Mutations in a minibinder directed at a HigB family toxin

A single tyrosine sits among the strand residues of the site studied here, along with a histidine, aliphatic side chains and several charged ones. The target is a bacterial HigB family toxin from a type II toxin-antitoxin system, and the binder is a helical miniprotein of 91 residues. All structures and effects on binding are computed rather than measured.

Target sequence: MHIISRKKLLEAAREHGGIDAPLDSWYRTAKSAQWKNLQEVRQTYSYADGVPVGERVFTVFNISGNSFRLVTEIYYDDQTILIRHVLTHAEYDKGGWKK

Starting binder sequence: EEEEEEEDEEEEEMEEELDELFAEFFDKAIKEFRREGEEGESPKDVAREFREKVSKKYSGPVALEYIEELASILLGILKRMKRRRERRRRQ

The predicted pose of the binder on its target:
């Protein structure tokens, strides 16, 4: 799928030590994937969570076990993934990213 | 030997910058979509403005192909979101 943008993942890896490899692994998997729905995403990332916020739906991945959350928006018809946030577990649970 | 690496680096930098501009236009459109619904820029206008802005800096067949791809994606996402909102209003 088309991922917008890899730069946001690289910035997150600079900001949070130790997530370069898991973010790169996610990027390469998602880049080559042709996911058509959340069920297909979950075949690879079984703990991926679909989180509705108003009219938008976010797809959240666990990165580096439970230490980080990768928050995305996936437009399956367009085969496009928008990178929204890379958060620590604590930042994610506070819910500020839903604003 | 090294010419291919330089061209690949320039193309990657171009694509990265275009991806960031895509995200910027998308975010602006979403904010207007949430606030006004009907008074925000149309999906076609957002895509046209994106195309106009990026064409000032990047030209040539490789750039134009990528720009058209991004503009088409931007237009498609925004049009589907607008149609979905209109359906909910009619229910």
């Amino acid at each position: 799928m088309h991922i917008i943008s890899r730069k946001k993942l690289l910035e997150a890896a600079r900001e949070h030590g130790g997530i370069d490899a898991p973010l790169d692994s996610w990027y390469r998997t998602a880049k080559s994937a042709q996911w058509k729905n959340l069920q297909e995403v979950r075949q690879t990332y079984s703990y991926a969570d679909g989180v509705p916020v108003g009219e938008r739906v976010f797809t959240v991945f666990n990165i580096s076990g439970n230490s980080f959350r990768l928050v995305t928006e996936i437009y399956y018809d367009d085969q496009t993934i928008l990178i929204r946030h890379v958060l620590t577990h604590a930042e994610y649970d506070k819910g500020g990213w839903k604003k | 030997e090294e010419e291919e690496e330089e061209e690949d680096e320039e193309e990657e930098e171009m694509e990265e910058e275009l991806d960031e501009l895509f995200a910027e236009f998308f975010d602006k459109a979403i904010k207007e979509f949430r606030r006004e619904g009907e008074e925000g820029e149309s999906p076609k206008d957002v895509a046209r403005e994106f195309r106009e802005k990026v064409s000032k800096k990047y030209s040539g067949p490789v750039a134009l192909e990528y720009i058209e791809e991004l503009a088409s994606i931007l237009l498609g996402i925004l049009k589907r979101m607008k149609r979905r909102r209109e359906r909910r209003r009619r229910q």

The starting binder meets the target through helices 1 and 3. Each round mutates the working design, meaning the best binder so far, and is compared with it. Mutations are carried forward only where stated.

Round 1 tests F33Y/R80F. Binder F33, in helix 1, has no steady target contact, while R80, in helix 3, forms salt bridges with target D77 and D78. As a variant of the working design, F33Y/R80F is predicted to be an equally effective binder. Y33 grazes target E55, F80 lies against target Y75, and binder M81 gains contact with target R56. The new packing may offset the lost charge pairs.

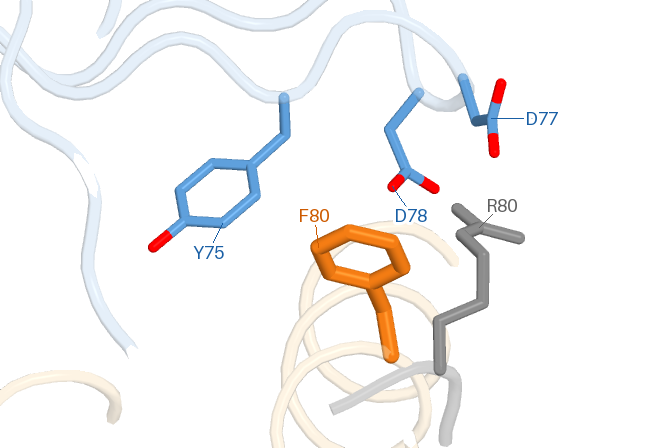
Close-up of R80F with target Y75, D77 and D78, showing the old side chain in gray, the new one in orange and target residues in blue. Only one of the repeated predictions is pictured each time, with dashes for its possible hydrogen bonds; the text counts only contacts that most of the models share.

Round 2 introduces E16A/Y66F. Binder E16, in helix 1, only brushes target K7, and Y66, in helix 3, rests on target H2 and hydrogen bonds to it. The variant is predicted to bind about as well. Neither new residue holds a steady contact, but binder F26 and M81 gain packing and binder R34 hydrogen bonds to the backbone of target K99. Either the histidine contact contributes little or these gains compensate.

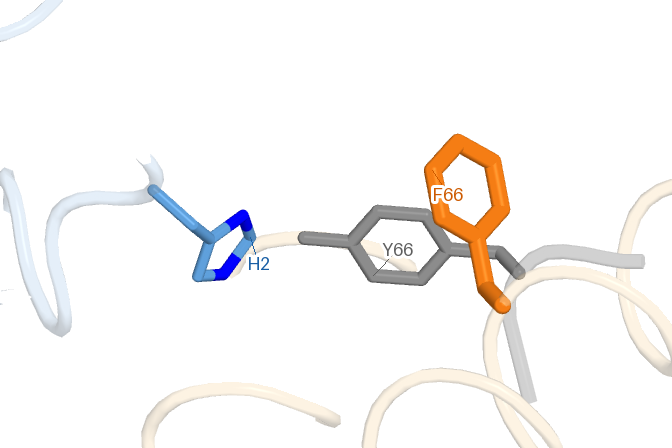
Close-up of Y66F with target H2.

Round 3 makes F22Y in helix 1, where the phenylalanine lies against target I4 and L82. This variant is expected to bind less strongly than the working design. Y22 keeps the contact with I4 but not with L82. A likely cost is placing a hydroxyl beside nonpolar side chains that cannot hydrogen bond to it.

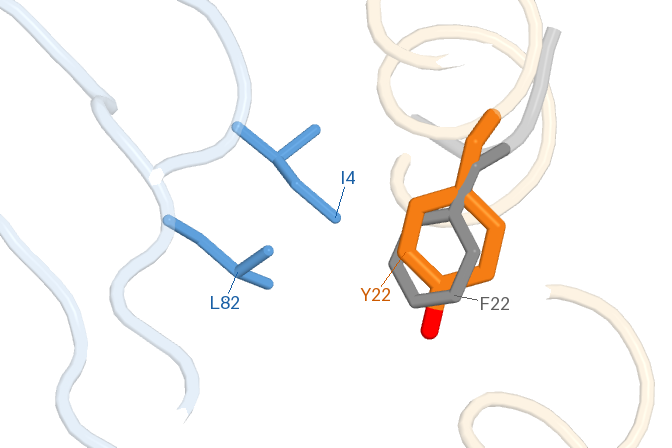
Close-up of F22Y with target I4 and L82.

Round 4 combines F22L/R85Q, replacing the same phenylalanine on target I4 and L82 and a helix 3 arginine that grazes target E55. Predicted binding holds. Q85 remains marginal, and nearby contacts shift, with binder E20 gaining a salt bridge to target K7 and binder F26 leaving target Y75. Like tyrosine, L22 touches only I4, which suggests that polarity or size, more than the loss of L82, explains the F22Y result.

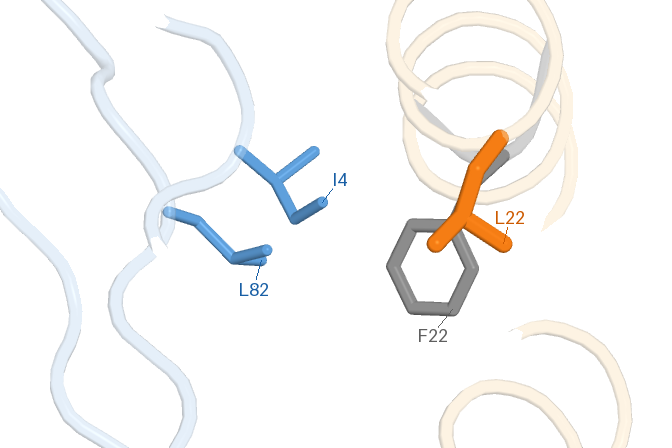
Close-up of F22L with target I4 and L82.

Round 5 places E16W at the helix 1 glutamate that brushes target K7. With this mutation, the binder is predicted to engage the target as before. W16 spreads over K7 and L10 of the target helix. An indole suits leucine and the aliphatic part of lysine, so the contacts do not explain the lack of a gain.

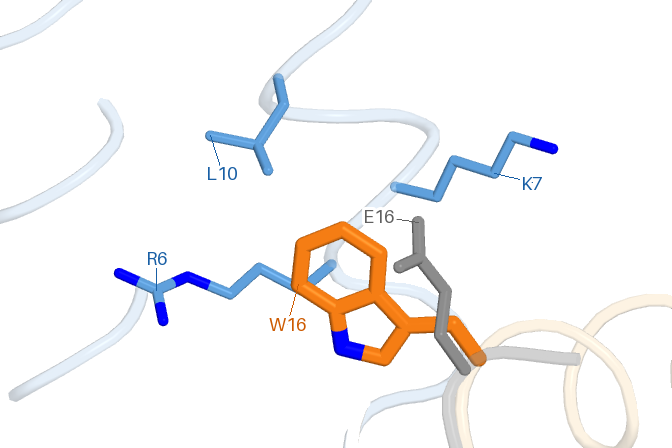
Close-up of E16W with target R6, K7 and L10.

Round 6 tests M81H in helix 3, where methionine makes only glancing contact with target Y75. The variant is a stronger predicted binder and becomes the working design. H81 both packs against Y75 and hydrogen bonds to it. The imidazole probably suits tyrosine because it offers a flat surface for the ring and a polar nitrogen for the hydroxyl.

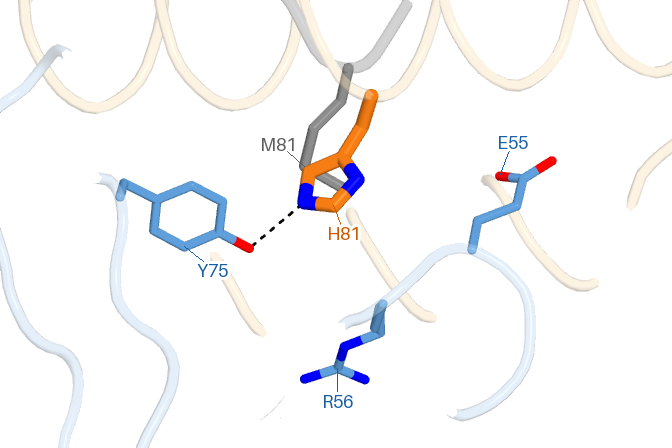
Close-up of M81H with target E55, R56 and Y75.

Round 7 reverses a charge in helix 3 with R84E, at a binder arginine that just reaches target E55. The variant binds about as well in the prediction. E84 has no steady contact, and binder R88 trades its salt bridge with E55 for a hydrogen bond to the backbone of target G54. Charge near this target loop seems to matter little.

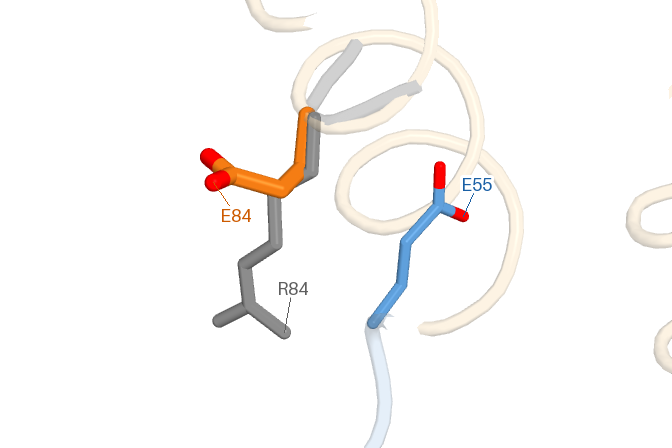
Close-up of binder R84E with target E55.

Round 8 makes R80K, replacing a helix 3 arginine that in the working design pairs with target D78. The variant is computed to bind as strongly as the working design. K80 preserves the salt bridge, so either cation appears to serve. Binder F22 loses contact with target L82, and binder R88 its salt bridge with target E55, without evident cost.

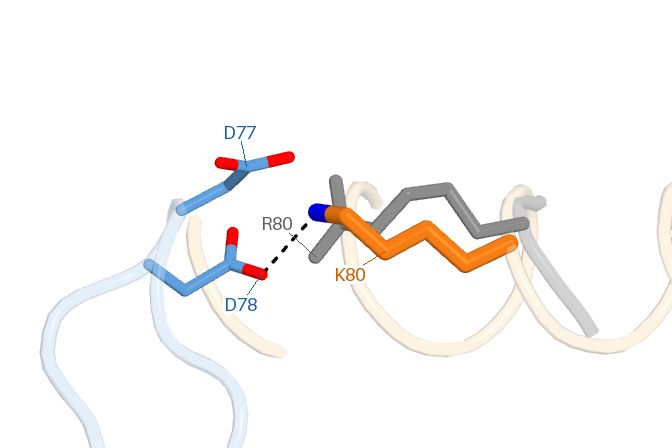
Close-up of R80K with target D77 and D78.

Round 9 introduces E69M in helix 3, where the glutamate skims target H2. Modelled binding is unchanged. M69 is just as peripheral, so exchanging a carboxylate for a nonpolar chain probably has little to act on.

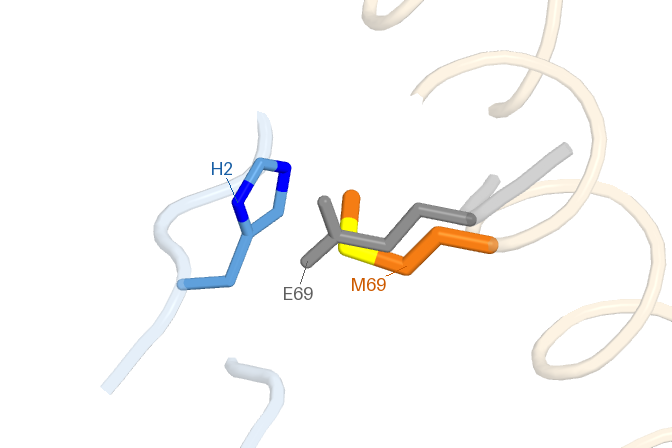
Close-up of E69M with target H2.

Round 10 tests R88K near the end of helix 3, where arginine lies along target E55 and forms a salt bridge with it. The binder is expected to engage the target as readily as before. K88 still touches E55, but the salt bridge is gone. Such a pair at the rim may be worth little because water competes for both charges.

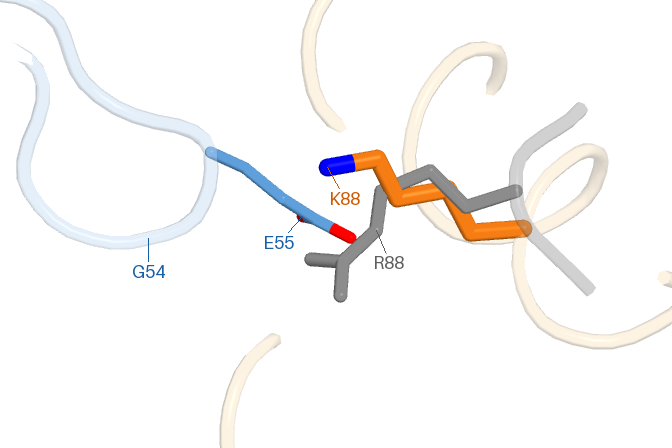
Close-up of R88K with target G54 and E55.

Round 11 makes R84Q at the binder arginine that sits at the edge of target E55. As a variant of the working design, R84Q is an equally effective predicted binder. Q84 keeps the same faint contact. Positive, negative and neutral side chains all fare alike here, consistent with a position at the margin of the interface.

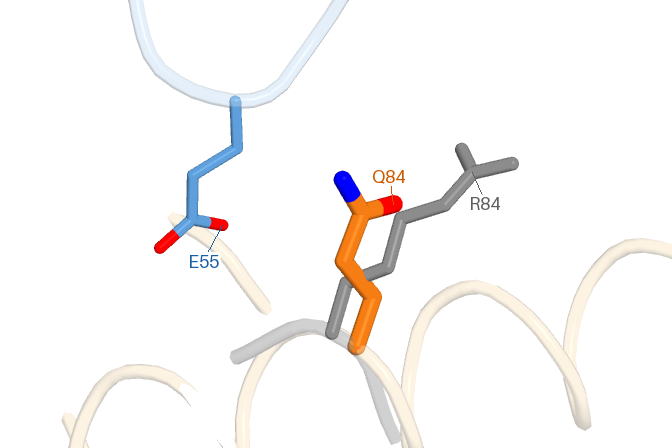
Close-up of binder R84Q with target E55.

Round 12 introduces A23L in helix 1, where alanine scarcely reaches target I4. The variant is predicted to bind better and is carried forward alongside M81H. L23 rests against target I4, K8 and L82, while binder D19 loses its hydrogen bond to target H2 and binder F22 loses contact with L82. Leucine probably fills nonpolar space that alanine leaves open, outweighing those losses.

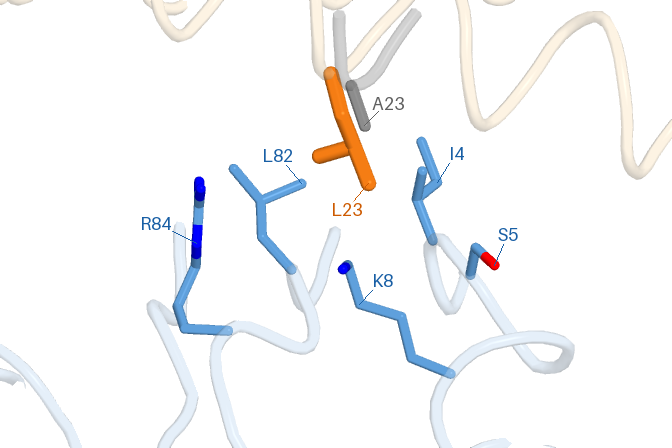
Close-up of A23L with target I4, S5, K8, L82 and R84.

Round 13 pairs I77L/R85L in helix 3. Binder I77 lies against target Y75, and R85 grazes target E55. The variant is expected to bind as strongly as the working design. L77 touches target D78 as well as Y75, and L85 settles against E55. Binder R80 gains a salt bridge with target D77 as binder R88 loses its own with E55. The added packing is largely against charged residues, which may explain why it brings no benefit.

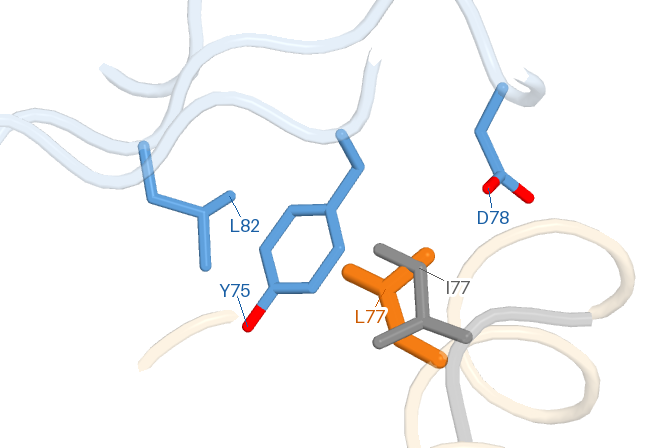
Close-up of I77L with target Y75, D78 and L82.

Round 14 tests D27Y in helix 1, where the aspartate forms a salt bridge with target R84. Predicted binding worsens. Y27 lies against that arginine and hydrogen bonds to it, but carries no charge. The strand arginine seems to favor a compact acidic partner over a bulky neutral ring.

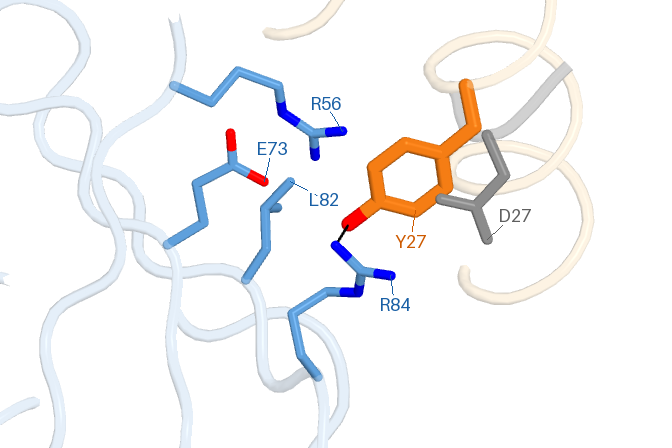
Close-up of D27Y with target R56, E73, L82 and R84.

Round 15 makes E3D at the start of helix 1, where the glutamate has no steady target contact. The binder is predicted to engage the target as before. D3 also stays clear of the target and retains the charge, which probably accounts for the result despite a few shifts in contacts elsewhere.

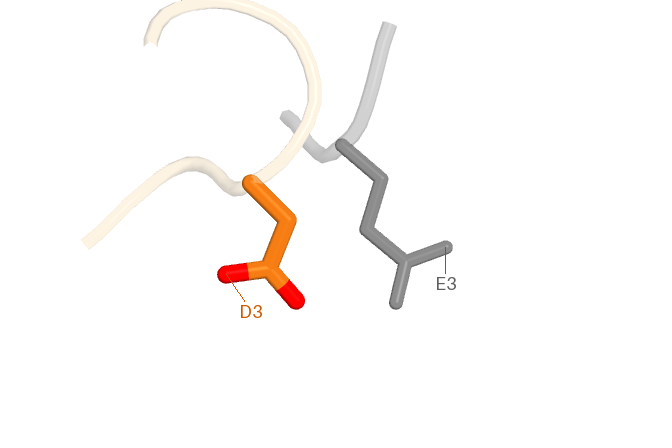
Close-up of E3D, with no target residue near enough to be drawn.

Round 16 combines L23F/I77V. Binder L23, in helix 1, rests on target I4, K8 and L82, and I77, in helix 3, on target Y75. The variant is a weaker predicted binder. F23 keeps the leucine's partners and adds target R84, and V77 still touches Y75, so the contacts alone do not explain the decline. The ring may crowd its site or valine may cover the tyrosine less well, and the two effects cannot be separated.

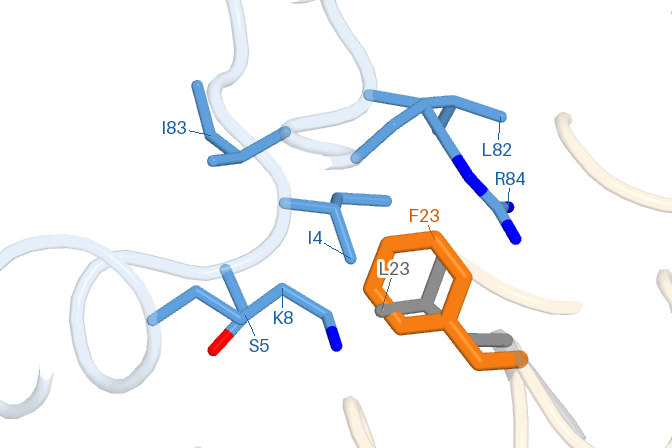
Close-up of L23F with target I4, S5, K8, L82, I83 and R84.

Round 17 tests L23K/R88F, replacing the leucine on target I4, K8 and L82 and the helix 3 arginine paired with target E55. The variant binds worse in the prediction. K23 touches I4 and hydrogen bonds to the backbone of target I83, but leaves L82 and brings its positive charge close to K8. F88 has no steady contact. Because other rounds tolerate losing the E55 salt bridge, lysine is the likelier cause, although it is not tested alone.

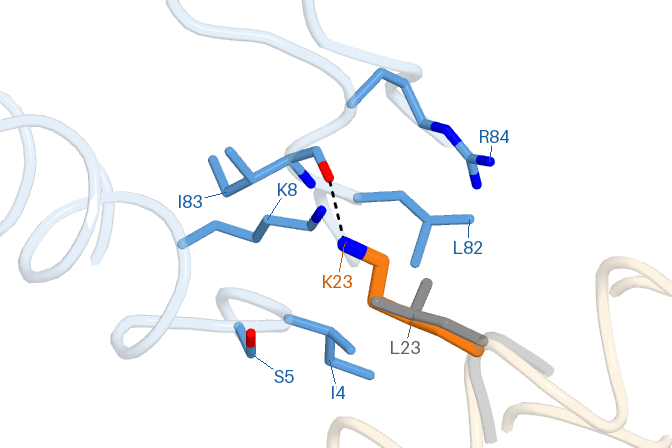
Close-up of L23K with target I4, S5, K8, L82, I83 and R84.

Round 18 introduces E1N/E16F. Binder E1, at the N terminus, has no steady target contact, and E16, in helix 1, brushes target K7. The variant is predicted to bind more strongly than the working design, and both mutations are kept. N1 stays clear of the target, while F16 covers target K7 and L10. Binder I73 also gains contact with target H2, and binder R80 a salt bridge with target D77. The phenyl ring is a plausible contributor, but tryptophan reaches the same residues without benefit in an earlier background, and neither mutation is isolated.

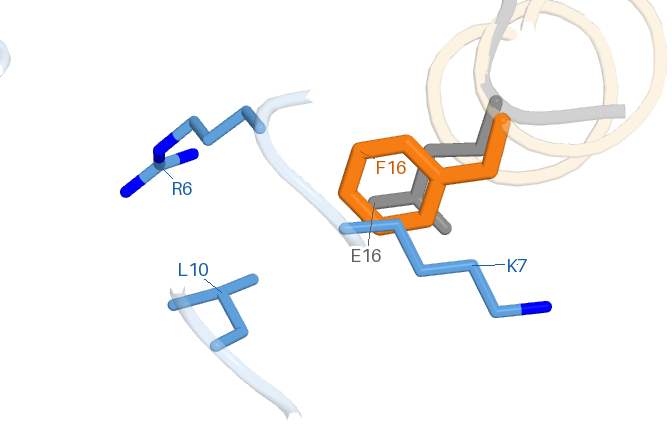
Close-up of E16F with target R6, K7 and L10.

The best design overall carries E1N/E16F/A23L/M81H. It is predicted to bind far better than the starting design, and its interface is modelled with confidence.

Final binder sequence: NEEEEEEDEEEEEMEFELDELFLEFFDKAIKEFRREGEEGESPKDVAREFREKVSKKYSGPVALEYIEELASILLGILKRHKRRRERRRRQ

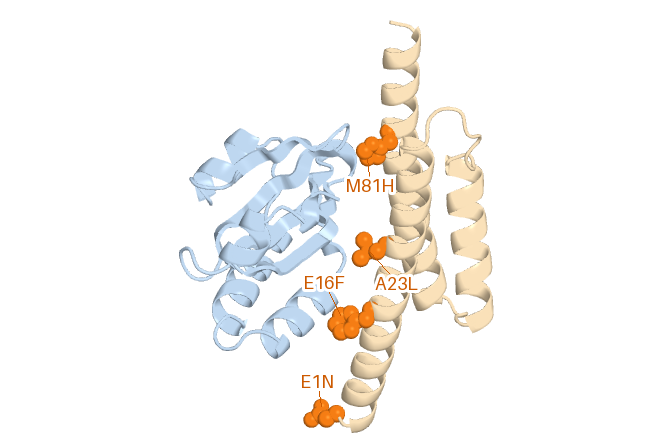
The whole final complex, with the target in pale blue, the binder in pale orange and side chains that differ from the start as orange spheres.

For this target, the predictions favor nonpolar packing on the strand residues, combined with a few well-placed polar partners. Target I4 and L82 are best served by leucine at binder position 23, next to phenylalanine or leucine at 22, with binder F26 spanning target L82 and Y75. Target Y75 favors histidine at binder position 81 and accepts isoleucine or leucine at 77. Target R84 favors keeping the aspartate at binder position 27. Phenylalanine at binder position 16, over target K7 and L10, belongs to the best design, though its own contribution is uncertain.

The predictions are more permissive around target H2, D77, D78 and E55, where binder positions 66, 69, 80, 84 and 85 all accept changes and 88 accepts lysine. They argue against tyrosine at binder positions 22 and 27. On the less direct evidence of paired mutations, they also disfavor a positive charge at binder position 23, beside target K8, and phenylalanine there together with valine at 77.